Student: The binder covers a target surface made of short helices, loops and a little strand, with charged side chains around a hydrophobic patch. The target is the association domain of a bacterial protein annotated as calcium/calmodulin dependent protein kinase II, and the binder is a 64-residue minibinder.

Target: MKYDQEISALFDAWNEAIQSGDPDRVTALYAFNGILLPTVSNQVRHNHAEIRDYFVHFLAKKPKGTINESNIRVYNDIAINSGVYTFDFSPPDGEPFSVTGRFTYVYQWFGDHWLIIEHHSSMMPEK

Starting binder: QRYPYNSPPWYYYLYRYDKRALKRLARKGERKSIYYKLALRYKRQALRLYKQARRNDYKNGYYR

Modelled complex:
């Protein structure tokens, strides 16, 4: 589709930011009023301070993401990417492990950049 | 959360957060990065919303 590569690249940028180890980089990719519903926290993150707090802990485990499935839809200045991703963690003081989850990213165009306005991640419920 | 959402103190808290984020990024040599440019935009937005929220409180009679 016309925008699939452009929207897919937003995950790549997000994935690069988490691999940098700097929570300020990944937090900047969320809109000012962006909302994060993370997989392994009961707390919805309503602003950059709360989003940064999540990523301080998440990045400590040295995550790297891989897209298993991606479904991109674009509606004017809104883009949605929903699917499945797997995170490989390489914690400094532990054995490597992986977690697979279902995701939705909602992006909005702010005139010069797509920013994340909603991000929901949930565990795979079946095994 | 210490402050009601969208209140003047809530926006001022976010403004202070963005100032600290800019300092951290600057100390890392990131003044020309996209992350710094975005954080600067967020700081300016927080301040604008703080002033707007203060004006709304004034119009509603909190400033007497």
């Amino acid at each position: 589709m016309k925008y699939d590569q452009e929207i897919s690249a937003l995950f790549d940028a997000w994935n690069e930011a988490i691999q940098s180890g700097d929570p300020d980089r990944v937090t900047a990719l969320y809109a000012f009023n962006g909302i994060l519903l993370p997989t392994v926290s009961n707390q919805v993150r309503h602003n950059h301070a709360e989003i940064r707090d999540y990523f301080v802990h998440f990045l400590a485990k040295k995550p790297k993401g891989t897209i298993n499935e991606s479904n991109i839809r674009v509606y004017n200045d809104i883009a949605i990417n929903s699917g499945v991703y797997t995170f490989d963690f390489s914690p400094p003081d532990g054995e490597p492990f992986s977690v697979t989850g279902r995701f939705t990213y909602v992006y909005q165009w702010f005139g010069d950049h797509w920013l994340i306005i909603e991000h929901h991640s949930s565990m795979m419920p079946e095994k | 959360q210490r402050y009601p959402y969208n209140s003047p103190p809530w926006y001022y808290y976010l403004y202070r957060y963005d100032k600290r984020a800019l300092k951290r990024l600057a100390r890392k040599g990131e003044r020309k990065s996209i992350y710094y440019k975005l954080a600067l935009r967020y700081k300016r937005q927080a301040l604008r919303l703080y002033k707007q929220a203060r004006r709304n409180d004034y119009k509603n009679g909190y400033y007497r």

Tutor: All structures and binding effects here are computed, not measured, and may be mistaken. Each mutant is compared with the reference, the best design so far.

Student: The binder's loop residue E30 forms a salt bridge with target R25. What does E30T do?

Tutor: Predicted binding is much weaker. Threonine only grazes target R25, and binder K28 loses its bridge to target D24. The missing negative charge beside that arginine is the likely cause.

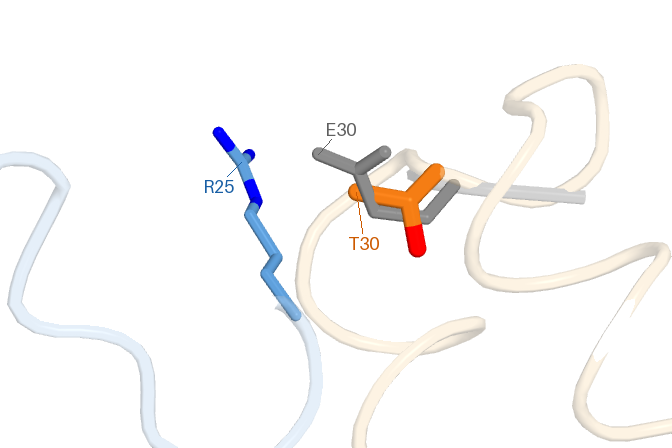
E30T near target R25, with the old side chain gray, the new one orange and the target blue. Throughout, dashed lines are the polar contacts of just the one model drawn; the text counts only contacts that most of the models share.

Student: Take W10F, Y13L, R24K and I34V. Binder W10 brushes target N47, Y13 rests on target A49, R24 pairs with target D24 beside R52, and I34 meets target H113.

Tutor: This mutant ranks far worse and has no reliable placement on the target. Each side chain shrinks, perhaps costing contact, but no single edit can be blamed.

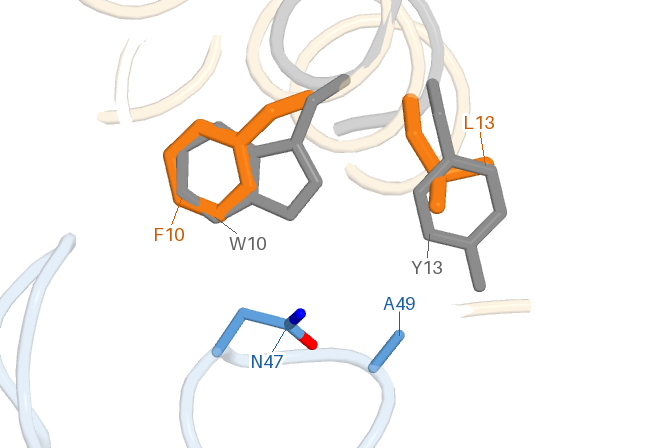
W10F and Y13L overlaid on the reference pose, by target N47 and A49.

Student: What about R24G, Y35L, A46P and L49I? Besides R24's salt bridge, these involve binder Y35, against target R25 and A28, and binder A46 and L49, against target F32.

Tutor: The modelled interaction gets much weaker, and the pose is uncertain. Glycine and proline could destabilize the binder's two helices, among other possible causes.

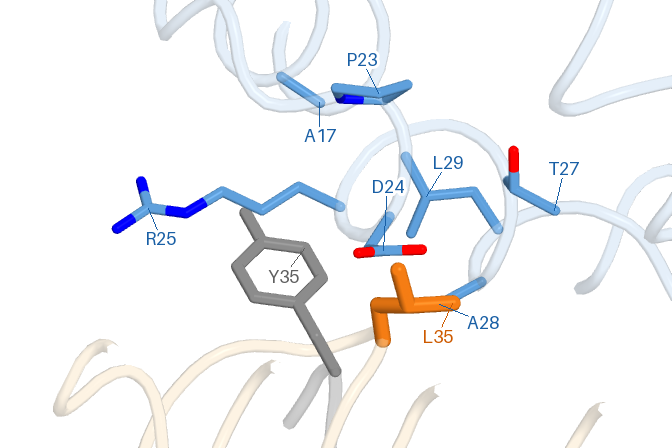
Y35L overlaid on the reference pose, near target R25, A28 and L29.

Student: And Y17D, R24H, K28N and R41N? Binder Y17 lies against target H48, A49 and R52, while the three basic residues pair with target D22, D24 and D112.

Tutor: It ranks worse. Binder D17 hardly reaches the target, and N28 and N41 make no lasting contact. Binder H24 hydrogen-bonds to target D22 and R20 picks up target D24, but these apparently cannot repay the lost ring and charges.

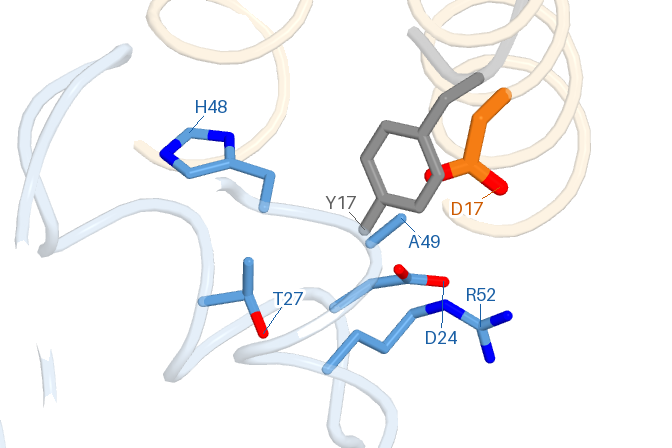
Y17D beside target H48, A49 and R52.

Student: Consider Y5R, L14A, L25V and K28E. Binder Y5 hydrogen-bonds to target H46, L14 touches target F32 and N47, L25 leans on target D24, and K28 bridges target D22 and D24.

Tutor: Predicted binding is far weaker, with no dependable pose. A glutamate facing aspartates could repel them, and the trimmed leucines could leave gaps, though the effects cannot be separated.

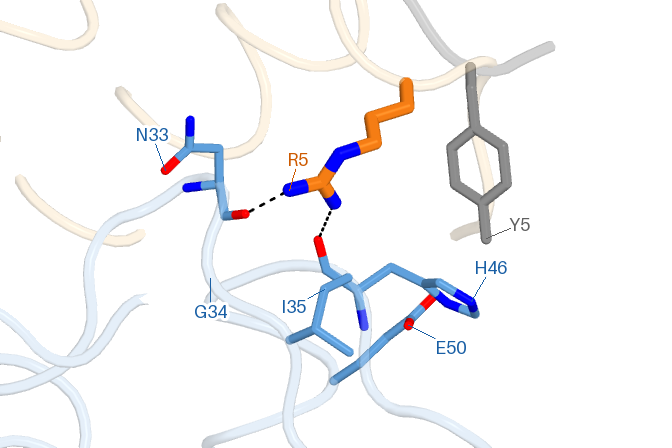
Y5R near target N33, H46 and E50.

Student: How do L25A, E30D, L38R and L49Y fare? Binder L25 and E30 meet target D24 and R25 respectively, L38 nestles against target A28 and L115, and L49 covers target F32.

Tutor: They rank far worse together, and the binder finds no clear position. Putting arginine into a nonpolar contact is one plausible cost.

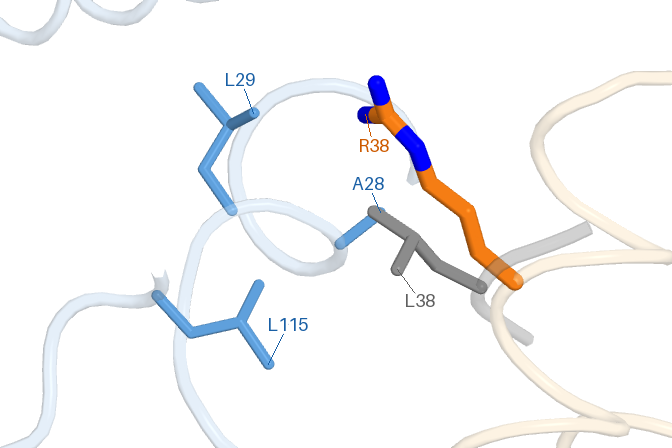
L38R beside target A28, L29 and L115.

Student: Suppose we try Y5F, R24G, Y35F and R41Y. The old residues touch, in order, target H46, D24 and R52, R25 and A28, and D112.

Tutor: The modelled interaction is much weaker and its geometry unresolved. The edits remove hydroxyls and the charges facing target D24 and D112, and any of those might matter.

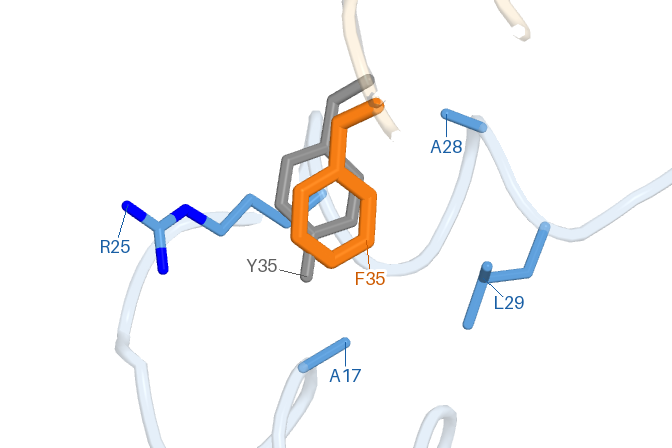
Y35F near target A17, R25, A28 and L29.

Student: What does E30D do alone, at the binder's bridge to target R25?

Tutor: It ranks about the same, so the reference stays. Aspartate keeps the bridge, though it sits near the like charge of target D22, and binder Y35 gains contact with target L29. Binder K28 again lets go of target D24, so the threonine's penalty more likely comes from losing the acid.

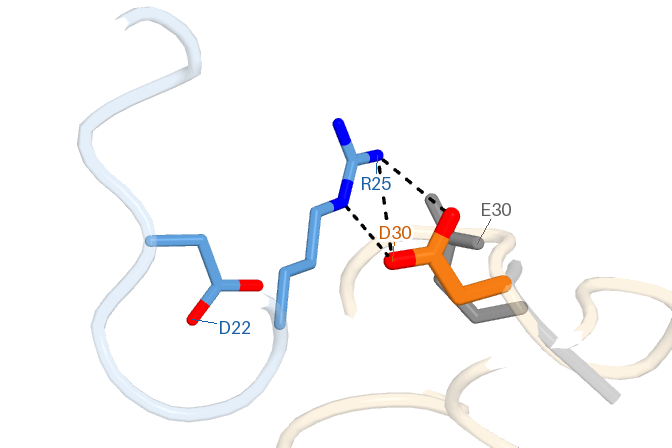
E30D with target D22 and R25.

Student: Binder Y35 lies across target R25 and A28. What happens with Y35W?

Tutor: Predicted binding becomes much weaker, and no trustworthy pose emerges. This edit is isolated, so simply being aromatic is not enough here. Tryptophan may be too bulky for the space against the target helix.

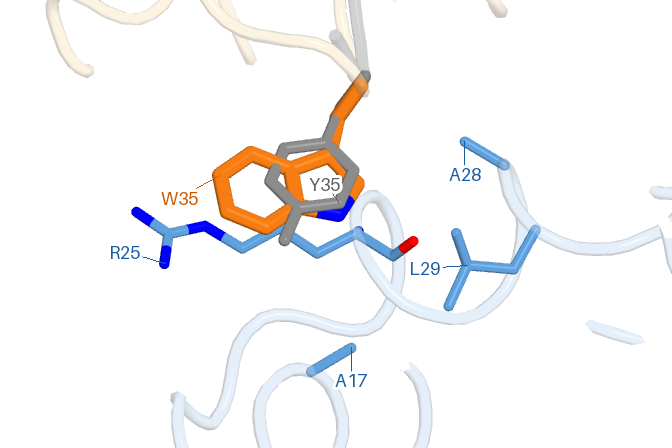
Y35W near target A17, R25, A28 and L29.

Student: Binder L25 rests against target D24. How about L25K?

Tutor: That ranks far worse, with the binder's placement in doubt. A nearby acid does not guarantee a useful salt bridge. Leucine may supply needed nonpolar packing, or lysine may be repelled by target R25 and the binder's own basic residues.

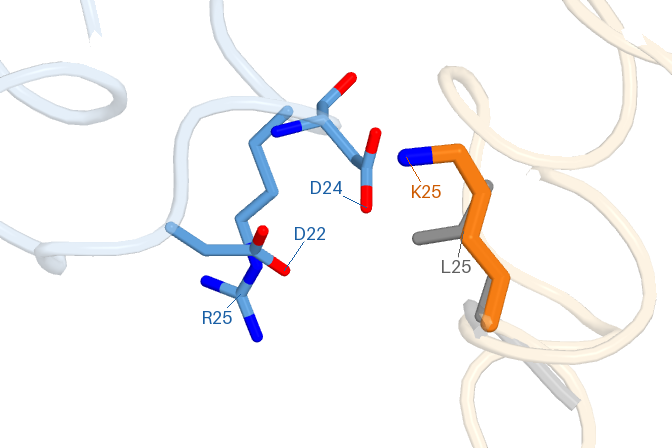
L25K overlaid on the reference pose, by target D22, D24 and R25.

Student: Now L14H, A21S, K28R and A46E. Binder L14 and A46 both touch target F32, A21 skims target D24, and K28 pairs with target D22 and D24.

Tutor: The modelled interaction gets far weaker, without a credible pose. Polar groups around the target's phenylalanine seem a poor match, although the other edits may contribute.

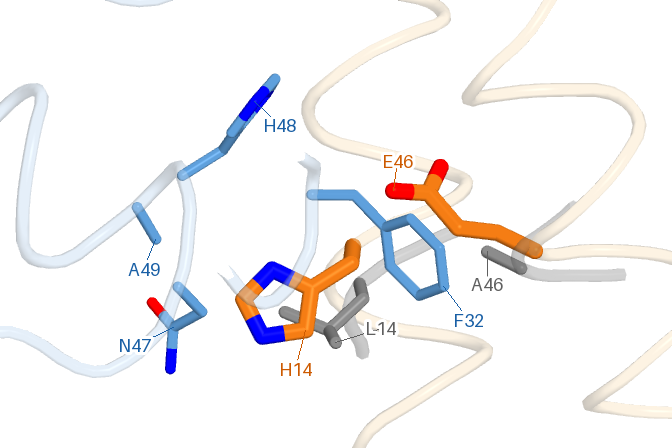
L14H and A46E near target F32, N47, H48 and A49.

Student: Binder I34 contacts target H113. What does I34V do by itself?

Tutor: Predicted binding is essentially unchanged, and the edit is not kept. Valine still reaches that histidine, so isoleucine's extra carbon appears dispensable.

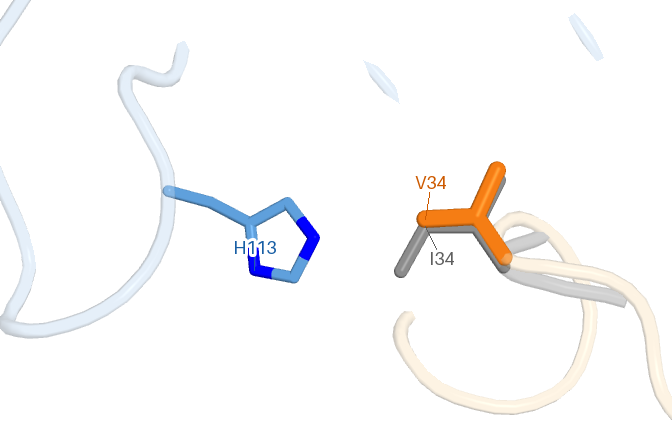
I34V beside target H113.

Student: What of K28M, Y35V, R41E and A46G? Binder K28 and R41 pair with target aspartates, Y35 meets target R25 and A28, and A46 touches target F32.

Tutor: The mutant ranks much worse and cannot be placed with confidence. It removes one favorable charge, reverses another opposite target D112 and shrinks packing residues, so there are several suspects.

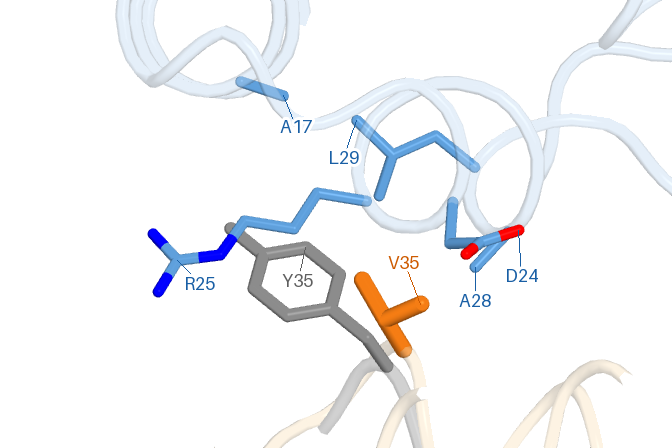
Y35V overlaid on the reference pose, near target R25, A28 and L29.

Student: Binder Y5, in a loop, lies against target H46 and hydrogen-bonds to it. What about Y5R alone?

Tutor: Predicted binding is stronger, and this becomes the reference. Arginine only brushes target H46, and binder K28 loses its bridge to target D24, so the contacts do not explain the gain. The earlier group containing Y5R probably suffers from its other edits.

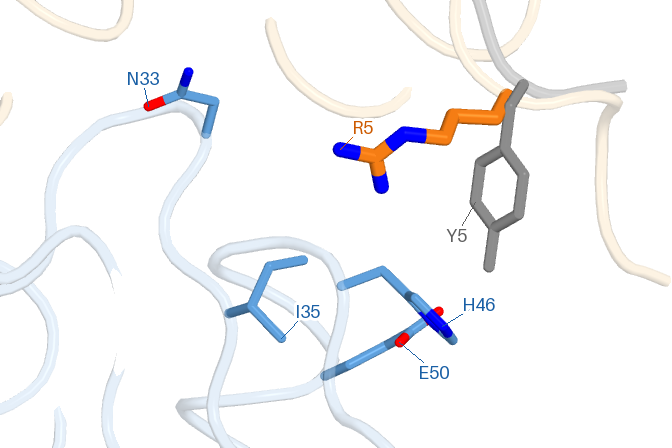
Y5R near target N33, I35, H46 and E50.

Student: Binder Y42 hydrogen-bonds to the backbone of target A28 and Y30, and sits among target A28, F32, H48 and L115. How does Y42H do?

Tutor: It ranks worse. Histidine keeps the backbone bonds and touches target A31, but both it and binder A46 lose target F32. Binder Y17 also loses a backbone bond to target H48. Despite small gains elsewhere, the smaller, more polar ring probably fills this hollow less well.

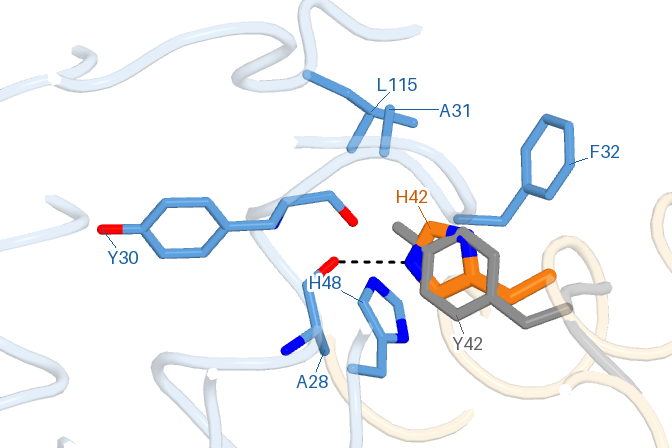
Y42H among target A28, Y30, A31, F32, H48 and L115.

Student: Binder A39, in the second helix, has no consistent target contact. What does A39T do?

Tutor: The modelled interaction holds about level, leaving the reference as it is. Threonine just reaches target A28, and binder Y42 gains contact with target A31, apparently too little to matter.

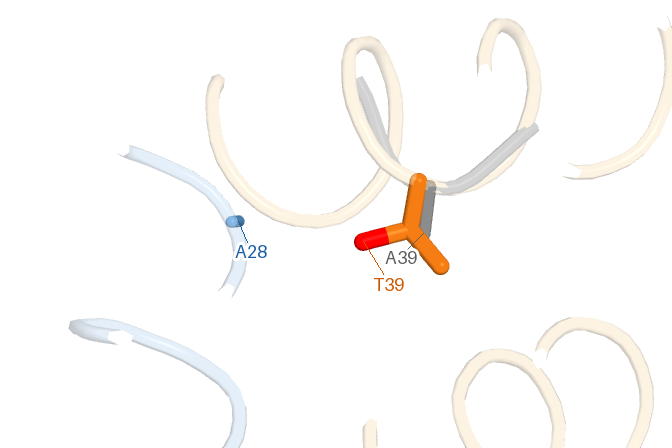
A39T beside target A28.

Student: Take L14I, L25M, Y35W and L38F. Binder L14 lies by target F32 and N47, L25 by target D24, and Y35 and L38 around target A28.

Tutor: Predicted binding is much weaker, with no settled pose. Y35W is already costly alone, so this says little about the other edits.

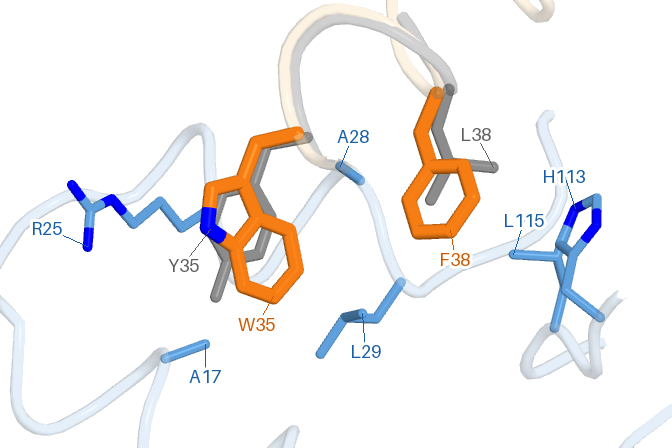
Y35W and L38F near target R25, A28, H113 and L115.

Student: And R5K, L25Q, L38Y and L49M? Binder R5 grazes target H46, and the leucines meet target D24, A28 and L115, and F32, respectively.

Tutor: This ranks far worse, and the pose is again unreliable. The leucines' shape and nonpolar surface may be hard to replace, but no edit is isolated.

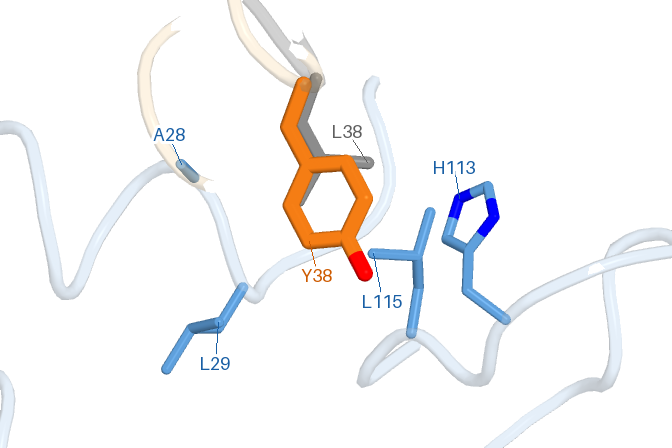
L38Y near target A28, L29, H113 and L115.

Student: What about Y17F, D18H, A39T and D57A? Binder Y17 lies on target H48, A49 and R52 and hydrogen-bonds to the H48 backbone. Binder D18 skims target F32 and H48, while A39 and D57 make no regular contact.

Tutor: The modelled interaction gets stronger, and all these edits enter the reference. Binder F17 keeps the packing without the hydroxyl, while H18 settles against target F32 and H48 and hydrogen-bonds to the latter. Binder T39 grazes target A28, A57 stays clear, and R24 no longer leans on target R52. The histidine's contacts are a plausible source of the gain, but it is never tested alone.

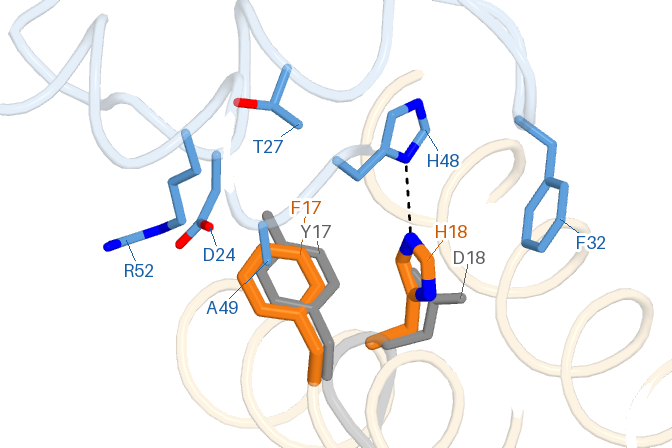
Y17F and D18H near target F32, H48, A49 and R52.

Student: Which design comes out best overall?

Tutor: This last one, carrying Y5R, Y17F, D18H, A39T and D57A. It ranks far better than the start, with a confidently predicted interface.

Final binder: QRYPRNSPPWYYYLYRFHKRALKRLARKGERKSIYYKLTLRYKRQALRLYKQARRNAYKNGYYR

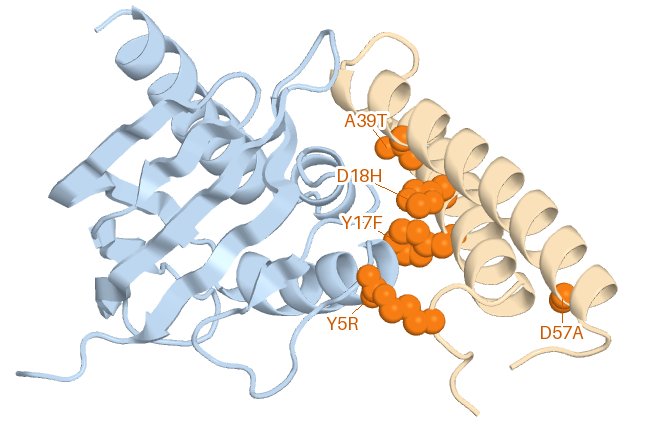
The final complex, with the target pale blue, the binder pale orange and side chains that differ from the start as orange spheres.

Student: So what does this target want from a binder?

Tutor: The predictions favor close packing around target F32, A28, H48 and L115. Binder Y42 fills that region while bonding to the target backbone, flanked by H18, L38, A46 and L49. An aromatic ring at binder position 17 covers target H48, A49 and R52, though the evidence for 17 and 18 comes from grouped edits.

Around the rim, they favor an acid at binder position 30 for target R25, and the best design keeps binder R24, K28, K37 and R41 facing target D24, D22 and D112. Single edits support binder Y35, L25 and R5, while position 34 accepts valine and 39 threonine. Avoid tryptophan at 35, lysine at 25, threonine at 30 and histidine at 42, each of which weakens predicted binding on its own.